How can a binder cover a surface where nonpolar side chains lie among charges of both signs? Burying the former is usually favorable, but burying the latter without partners is costly. This site on the rice protein Os07g0647600 (Oryza sativa subsp. japonica) poses that problem to a nanobody.

Target: MSQTQCSKVVRGRGRNKRKWTADEDEELVKALCEVSLDPRFKVEGGGFKNCYSQGIENILAQRLPGRGIRSSPHVDSRLKVLKRKYYAIKDMLALPRFSWDGMRKMIQCEKELYDAHCKDHPRAKSLYGIPFPYFDTFDVIYGKDRTGREEEELSAPW

Starting nanobody: QVQLQESGGGLVQPGGSLRLSCAASGLISSFKGSSWYRQAPGKERELVATTDRSNTATQYADSVKGRFTISRDNAKNTVSLQMNSLKPEDTAVYYCNLFKKNPGYAKDYWGQGTQVTVSS

Predicted structure:
């Protein structure tokens, strides 16, 4: 039927207001991946239609009933947080003394180098020694820069 | 096995400049990156600057940012550190470093070091 709650203003529509559990994050990322491959949510020329987070809400309502997860503000806000972590990690991995530990799902680097990086890049804070298990999934969805990989392959010692 | 030899250290007044050079016995182009570290008496060795194969992804310690410039010249097989606006706290032994992998069990290659003293 109709949705009629538009009159209620969510105060402190701040970042990360709702606490997300690990199982909620896992299902959110699976739903994002599914939506990213679904032509119904794609615009001509790439990108997502405005309704893609509604598609995610519908998937989560089915897989995680009773959690009250809404496309706005919950899905939008949480994806923004996760996407910021992804880009912070990706930027660090472009630097010469940073690498990805595929088993632990975290960056690997000297602590001093990480601390120096964080002074200029505050979004990189709180990632040292902290797993981000969704990096590969986000890299498939949002990773478009292939220049670094091609340089590494061409630079292979022979 | 690659051997590294630093040069260009010495005594300089505050505000002065020095250019350190690091010559390698083998091709540096086979290494993912190059770094300079320094160690003051009684302190742990600290990273000063690091760069990649093409000088495009560089990083500096906060204490030297804007004053020091690392560069890597694959054709001349050298790594350099231009040090400007030197301060007494820059006094240390400076070490050249080459690496193929980021930190872990992989070994870095180190030079013997060159002394830099900034004193009025």
């Amino acid at each position: 039927m109709s949705q009629t709650q538009c009159s209620k203003v969510v105060r402190g529509r701040g970042r990360n207001k709702r606490k997300w559990t690990a199982d909620e994050d896992e299902e959110l990322v699976k739903a994002l991946c599914e939506v990213s491959l679904d032509p119904r949510f794609k615009v001509e020329g790439g990108g997502f239609k405005n309704c893609y987070s509604q598609g995610i809400e519908n998937i989560l309502a089915q897989r995680l009933p009773g959690r009250g997860i809404r496309s706005s503000p919950h899905v939008d806000s949480r994806l923004k947080v996760l996407k910021r972590k992804y880009y912070a990690i990706k930027d660090m991995l472009a630097l010469p003394r940073f690498s990805w530990d595929g088993m632990r799902k975290m960056i690997q680097c000297e602590k001093e180098l990480y601390d120096a990086h964080c002074k200029d890049h505050p979004r990189a804070k709180s990632l040292y020694g902290i797993p981000f298990p969704y990096f590969d999934t986000f890299d498939v969805i949002y990773g478009k820069d292939r220049t670094g990989r091609e340089e590494e392959e061409l630079s292979a010692p022979w | 096995q690659v051997q590294l030899q630093e040069s260009g250290g010495g005594l300089v007044q505050p505000g002065g400049s020095l250019r350190l050079s690091c010559a390698a016995s083998g091709l540096i182009s086979s290494f993912k990156g190059s770094s300079w570290y320094r160690q003051a008496p009684g302190k742990e060795r600290e990273l000063v600057a690091t760069t990649d194969r093409s000088n495009t992804a560089t990083q500096y310690a906060d204490s030297v940012k804007g004053r020091f410039t690392i560069s890597r010249d694959n054709a001349k097989n050298t790594v350099s550190l231009q040090m400007n606006s030197l301060k007494p706290e820059d006094t240390a032994v400076y070490y050249c470093n080459l690496f193929k992998k980021n930190p872990g069990y992989a070994k870095d290659y180190w030079g013997q070091g060159t002394q830099v003293t900034v004193s009025s």

All structures and binding effects here are computed predictions, not laboratory measurements. Numbering is sequential along each chain, not by antibody convention. Each candidate is compared with the parent, the best design so far.

## Candidate 1

Problem: The starting nanobody cannot be placed reliably on the target, so its contacts are unknown. Does Asp108→Trp in CDR3, the third binding loop, help?

Solution: The modelled interaction gets weaker. Trading a charge for a large ring leaves the placement uncertain, so contacts offer no explanation. The parent stays.

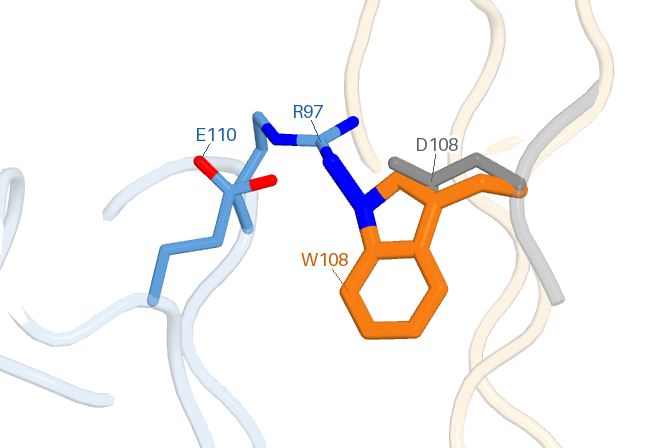
Asp108→Trp near target Arg97 and Glu110, with the old binder overlaid on the new pose (old side chain gray, new orange, target blue). In every panel, a dashed line is a polar contact in that particular model; only those that persist from model to model count as bonds in the text.

## Candidate 2

Problem: With contacts still unknown, what do Thr50→Ile in CDR2 and Asn97→Asp in CDR3 do together?

Solution: The pair is predicted to be damaging and is dropped. No dependable pose emerges, and neither substitution can be blamed alone.

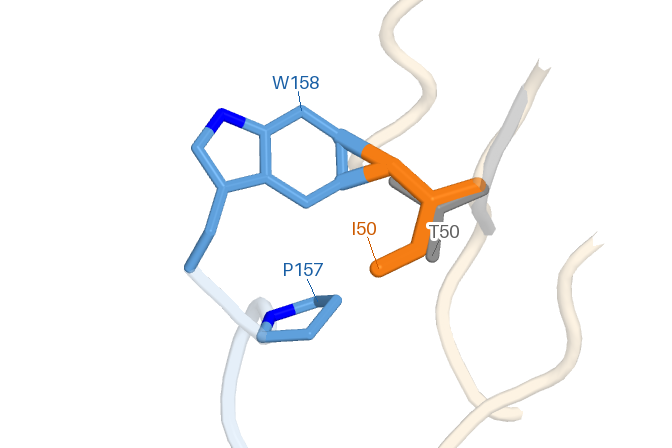
Thr50→Ile near target Pro157 and Trp158, with the old binder overlaid on the new pose.

## Candidate 3

Problem: Ser35 in CDR1 has no known partner. How does Ser35→Arg fare?

Solution: It weakens the modelled interaction and is discarded. The pose remains unresolved, as does the reason.

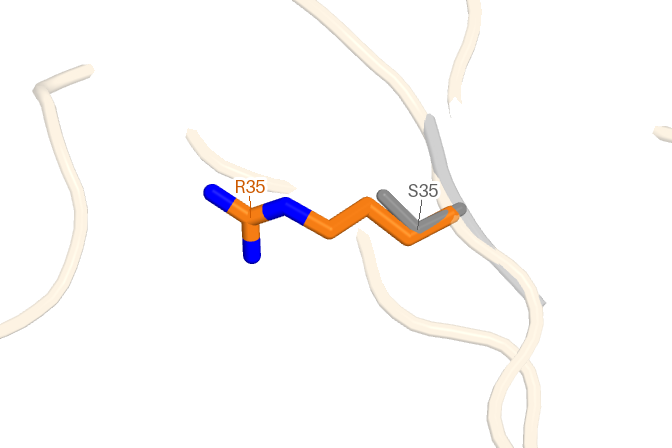
Ser35→Arg, with the old binder overlaid on the new pose and no target residue nearby.

## Candidate 4

Problem: Phe99 in CDR3 likewise has no assignable contacts. What follows from Phe99→Leu?

Solution: The modelled interaction gets stronger, and this becomes the parent. A credible pose appears, with Leu99 against target Arg97. The smaller side chain may fit better along the arginine's hydrocarbon stem.

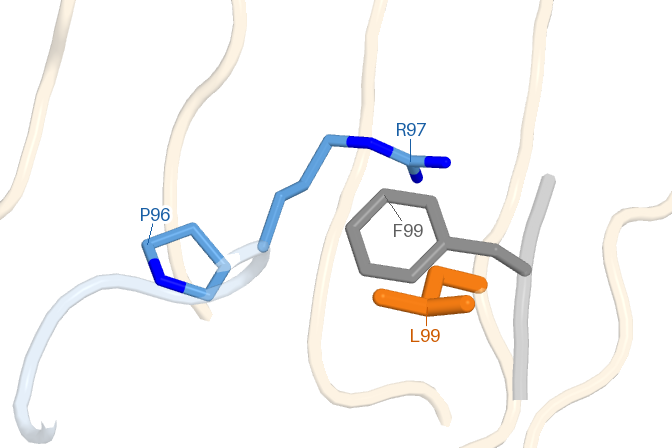
Phe99→Leu beside target Pro96 and Arg97.

## Candidate 5

Problem: Asp52 in CDR2 rests against target Pro96. What does removing its charge through Asp52→Asn do?

Solution: It is predicted to be advantageous and is kept. Asn52 hydrogen-bonds to the backbone of target Ala94 and touches Pro96 and Glu150. The pose shifts: binder Lys32 bonds to the backbone of target Phe98 in place of binder Lys101, binder Arg53 pairs with target Glu153, and binder Ala57 meets Ala94. Binder Tyr37 loses its hydrogen bond to target Glu110. A neutral amide plausibly suits the nearby glutamates better than an acid does.

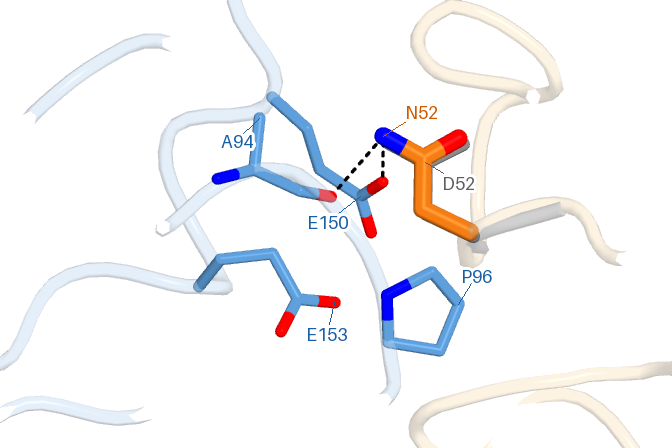
Asp52→Asn among target Ala94, Pro96, Glu150 and Glu153, with the old binder overlaid on the new pose.

## Candidate 6

Problem: Lys32 in CDR1 touches target Pro96 and Glu153 and bonds to the Phe98 backbone. Gln59 in CDR2 hydrogen-bonds to the backbone of target Leu113. What about Lys32→Arg with Gln59→Leu?

Solution: Together they strengthen the modelled interaction, and both carry forward. Arg32 hydrogen-bonds to the target backbone at Leu93, Leu95 and Phe98, and takes over the Glu153 salt bridge from binder Arg53. Leu59 nestles among target Phe98, Leu113, Ala116 and His117, while binder Lys65 reaches target Asp120. Polar bonding, nonpolar burial or both could be responsible.

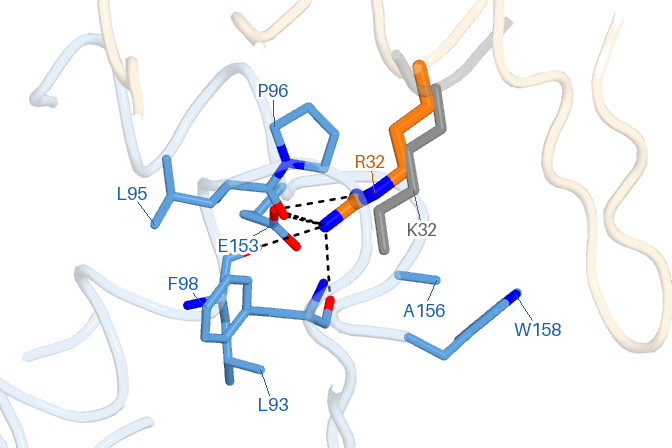
Lys32→Arg among target Leu93, Leu95, Pro96, Phe98 and Glu153.

## Candidate 7

Problem: Given those backbone bonds and that salt bridge, what happens on reverting Arg32→Lys?

Solution: The reversal is predicted to be tolerated, with no gain, so the parent keeps arginine. Lys32 merely lies against target Pro96. Arginine's network thus seems dispensable, pointing to Leu59 as the main source of the preceding gain.

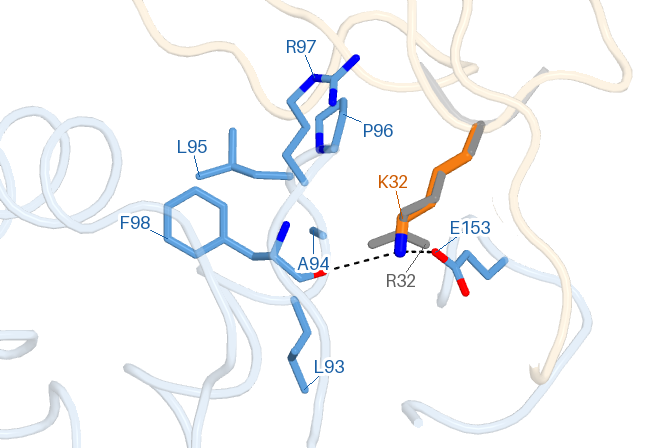
Arg32→Lys among target Leu93, Leu95, Pro96, Phe98 and Glu153.

## Candidate 8

Problem: Gly33 in CDR1 grazes target Pro96, and Gly104 in CDR3 grazes target Trp158. How do Gly33→Ala and Gly104→Arg fare?

Solution: The modelled interaction gets much weaker, and neither is kept. Arg104 finds no lasting partner, while binder Ala33 and Thr50 press on Pro96. Binder Arg32 gains Trp158 and Tyr37 regains target Glu110, but binder Ala57 leaves target Ala94, and Leu59 leaves target Ala116 and His117. Disturbed CDR2 packing is a likely cause, though either substitution could trigger it.

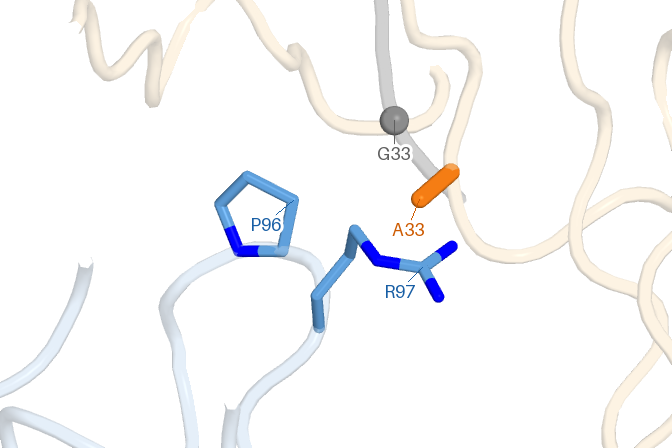
Gly33→Ala beside target Pro96 and Arg97.

## Candidate 9

Problem: Thr58 in CDR2 brushes target Leu95, and Lys101 in CDR3 brushes target Phe98 and Ser99. Do Thr58→Phe and Lys101→Tyr matter?

Solution: The modelled interaction is essentially unchanged, so the parent stands. Phe58 still only skims Leu95, and Tyr101 leans on target Trp158. These rings may be too peripheral to add much.

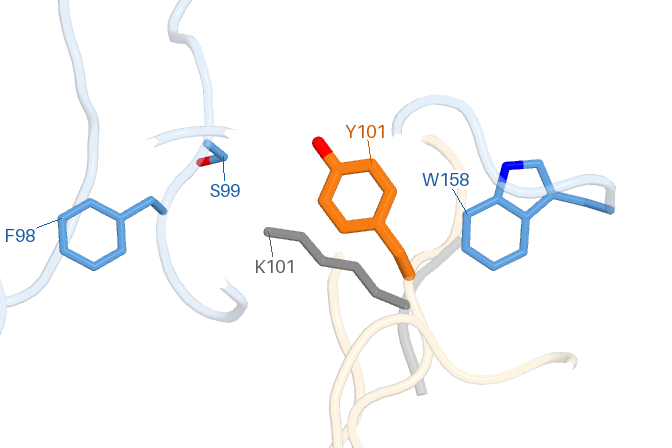
Lys101→Tyr with target Phe98, Ser99 and Trp158.

## Candidate 10

Problem: Ser34 in CDR1 makes no persistent target contact. What does Ser34→Ala change?

Solution: It is predicted to be tolerated, but is not adopted. Alanine also lacks a target partner, suggesting that the hydroxyl contributes little.

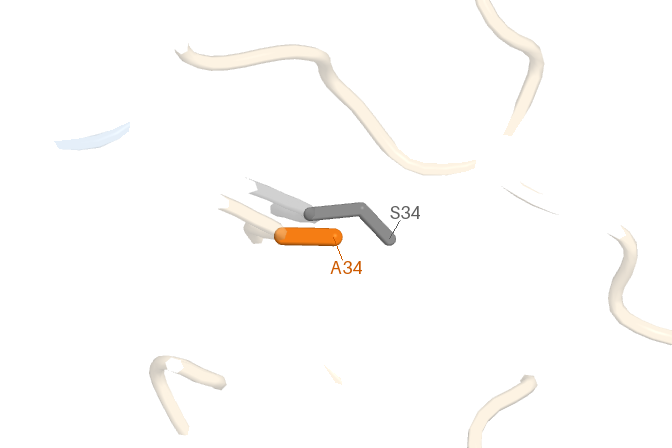
Ser34→Ala, with no target residue close enough to draw.

## Candidate 11

Problem: Gly33 lies just within reach of target Pro96. What does Gly33→Ala do alone?

Solution: It is predicted to be severely damaging, so glycine stays. Ala33 lightly touches target Pro96 and Arg97. Binder Tyr37 and Thr50 gain the same contacts as in candidate 8, and Ala57 and Leu59 suffer the same losses. One methyl group suffices, perhaps by nudging the binder aside or restricting a backbone shape that glycine allows.

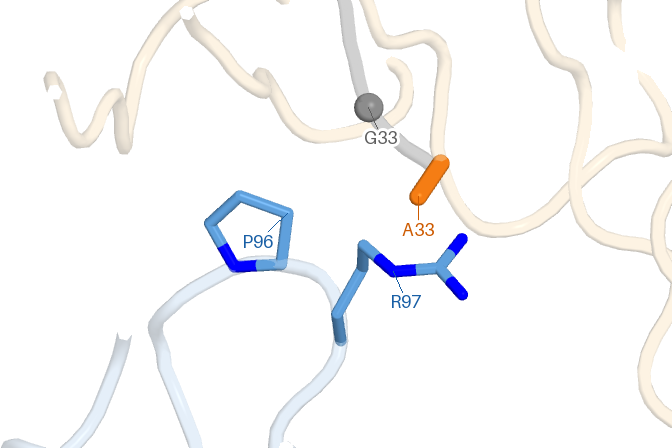
Gly33→Ala alone, near target Pro96 and Arg97.

## Candidate 12

Problem: Thr50 in CDR2 makes glancing contact with target Pro96. What results from Thr50→Arg?

Solution: The modelled interaction becomes far weaker, and the parent is retained. The binder can no longer be placed reliably. A long cation may crowd Pro96 or repel target Arg97, although that would not explain the earlier pair containing Ile50.

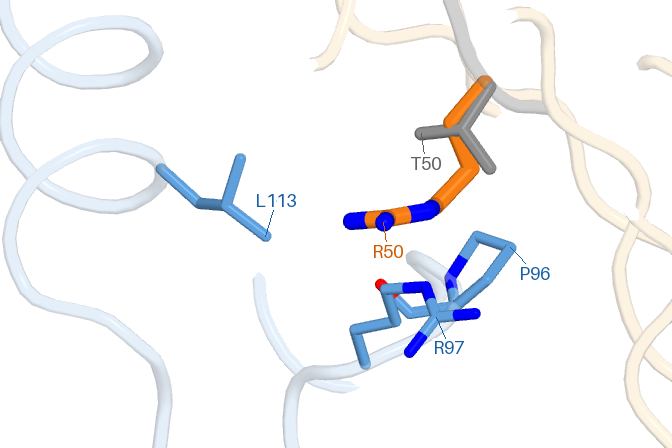
Thr50→Arg overlaid on the parent's pose, near target Pro96, Arg97 and Leu113.

## Candidate 13

Problem: Pro103 in CDR3 sits against target Trp158. How does Pro103→Tyr compare?

Solution: The modelled interaction holds about level, and proline stays. Tyr103 exchanges Trp158 for faint contact with target Glu153 and Leu154, so the proline's packing appears nonessential.

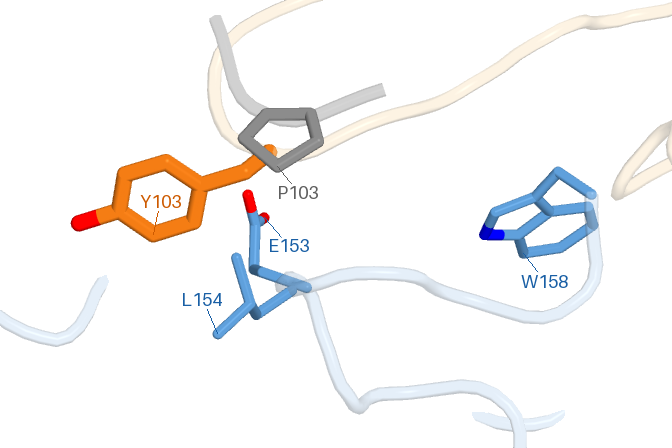
Pro103→Tyr with target Glu153, Leu154 and Trp158.

## Candidate 14

Problem: Leu59 in CDR2 contacts target Phe98, Leu113, Ala116 and His117. Does Leu59→Phe suit this patch?

Solution: The modelled interaction weakens sharply, so leucine remains. Phe59 retains only Leu113 and Ala116. In the binder's framework, Leu47 and Asp62 lose packing against target Leu113 and Lys119, respectively, and Lys65 loses its bond to the Ala116 backbone. The larger, flat ring probably fits poorly and displaces its neighbors.

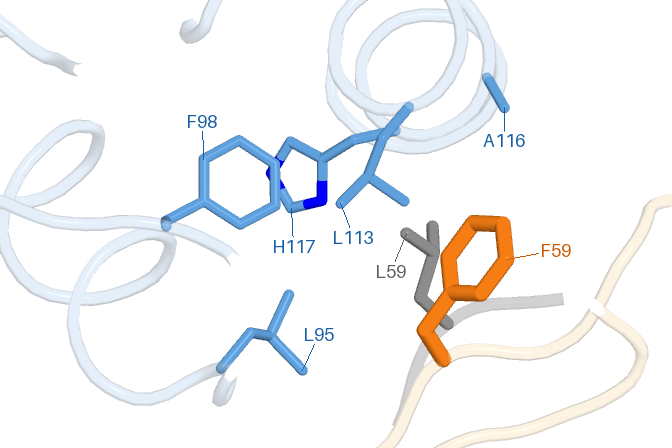
Leu59→Phe among target Leu95, Phe98, Leu113, Ala116 and His117.

## Candidate 15

Problem: Arg32 bonds to target Glu153 and the Leu93, Leu95 and Phe98 backbone, while Gly33 skims target Pro96. What if Arg32→Lys accompanies Gly33→Ala?

Solution: The combination is predicted to be damaging and is set aside. Lys32 bonds to the Phe98 backbone and, like binder Lys101, touches target Ser99. Binder Ala33, Thr50 and Leu59 meet Pro96, but Ala57 again loses target Ala94, and Leu59 loses target Ala116 and His117. The penalty is milder than with alanine alone, perhaps because lysine accommodates it more readily.

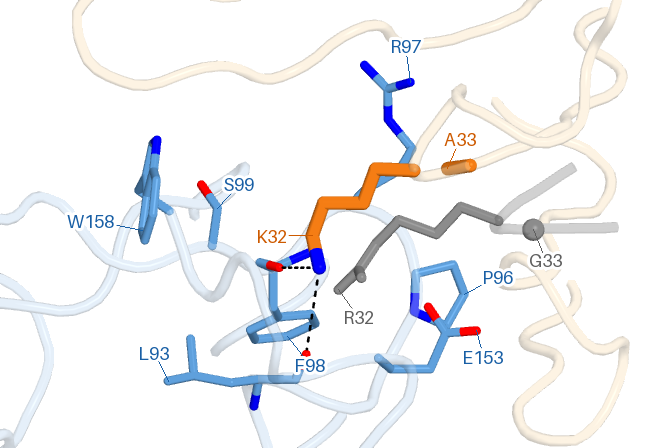
Arg32→Lys and Gly33→Ala near target Pro96, Phe98, Ser99 and Glu153.

## What the target asks of a binder

Candidate 6 is the best overall, carrying Phe99→Leu, Asp52→Asn, Lys32→Arg and Gln59→Leu. Its modelled interaction is far stronger than the starting design's, with moderate confidence in the interface.

Final nanobody: QVQLQESGGGLVQPGGSLRLSCAASGLISSFRGSSWYRQAPGKERELVATTNRSNTATLYADSVKGRFTISRDNAKNTVSLQMNSLKPEDTAVYYCNLLKKNPGYAKDYWGQGTQVTVSS

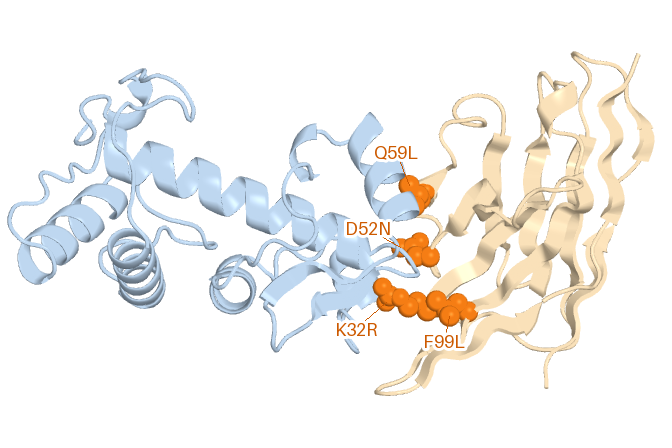
The final complex, with the target pale blue, the binder pale orange and the substituted side chains as orange spheres.

The predictions favor medium-sized aliphatic side chains at binder position 59, in the target's Phe98, Leu113, Ala116 and His117 patch, and at 99, against target Arg97. Beside target Pro96, they favor a neutral amide at 52 and glycine at 33, with either arginine or lysine at 32.

Polar partners complete the modelled interface. Binder Tyr37, Asn97 and Asp108 engage target Arg97, while binder Asp62 and Lys65 form salt bridges with target Lys119 and Asp120, although none of these is varied in this pose.

The predictions argue against alanine at 33, arginine at 50 and phenylalanine at 59, and show no benefit from the aromatic substitutions at 58, 101 and 103. Here, close fit appears to matter more than added bulk.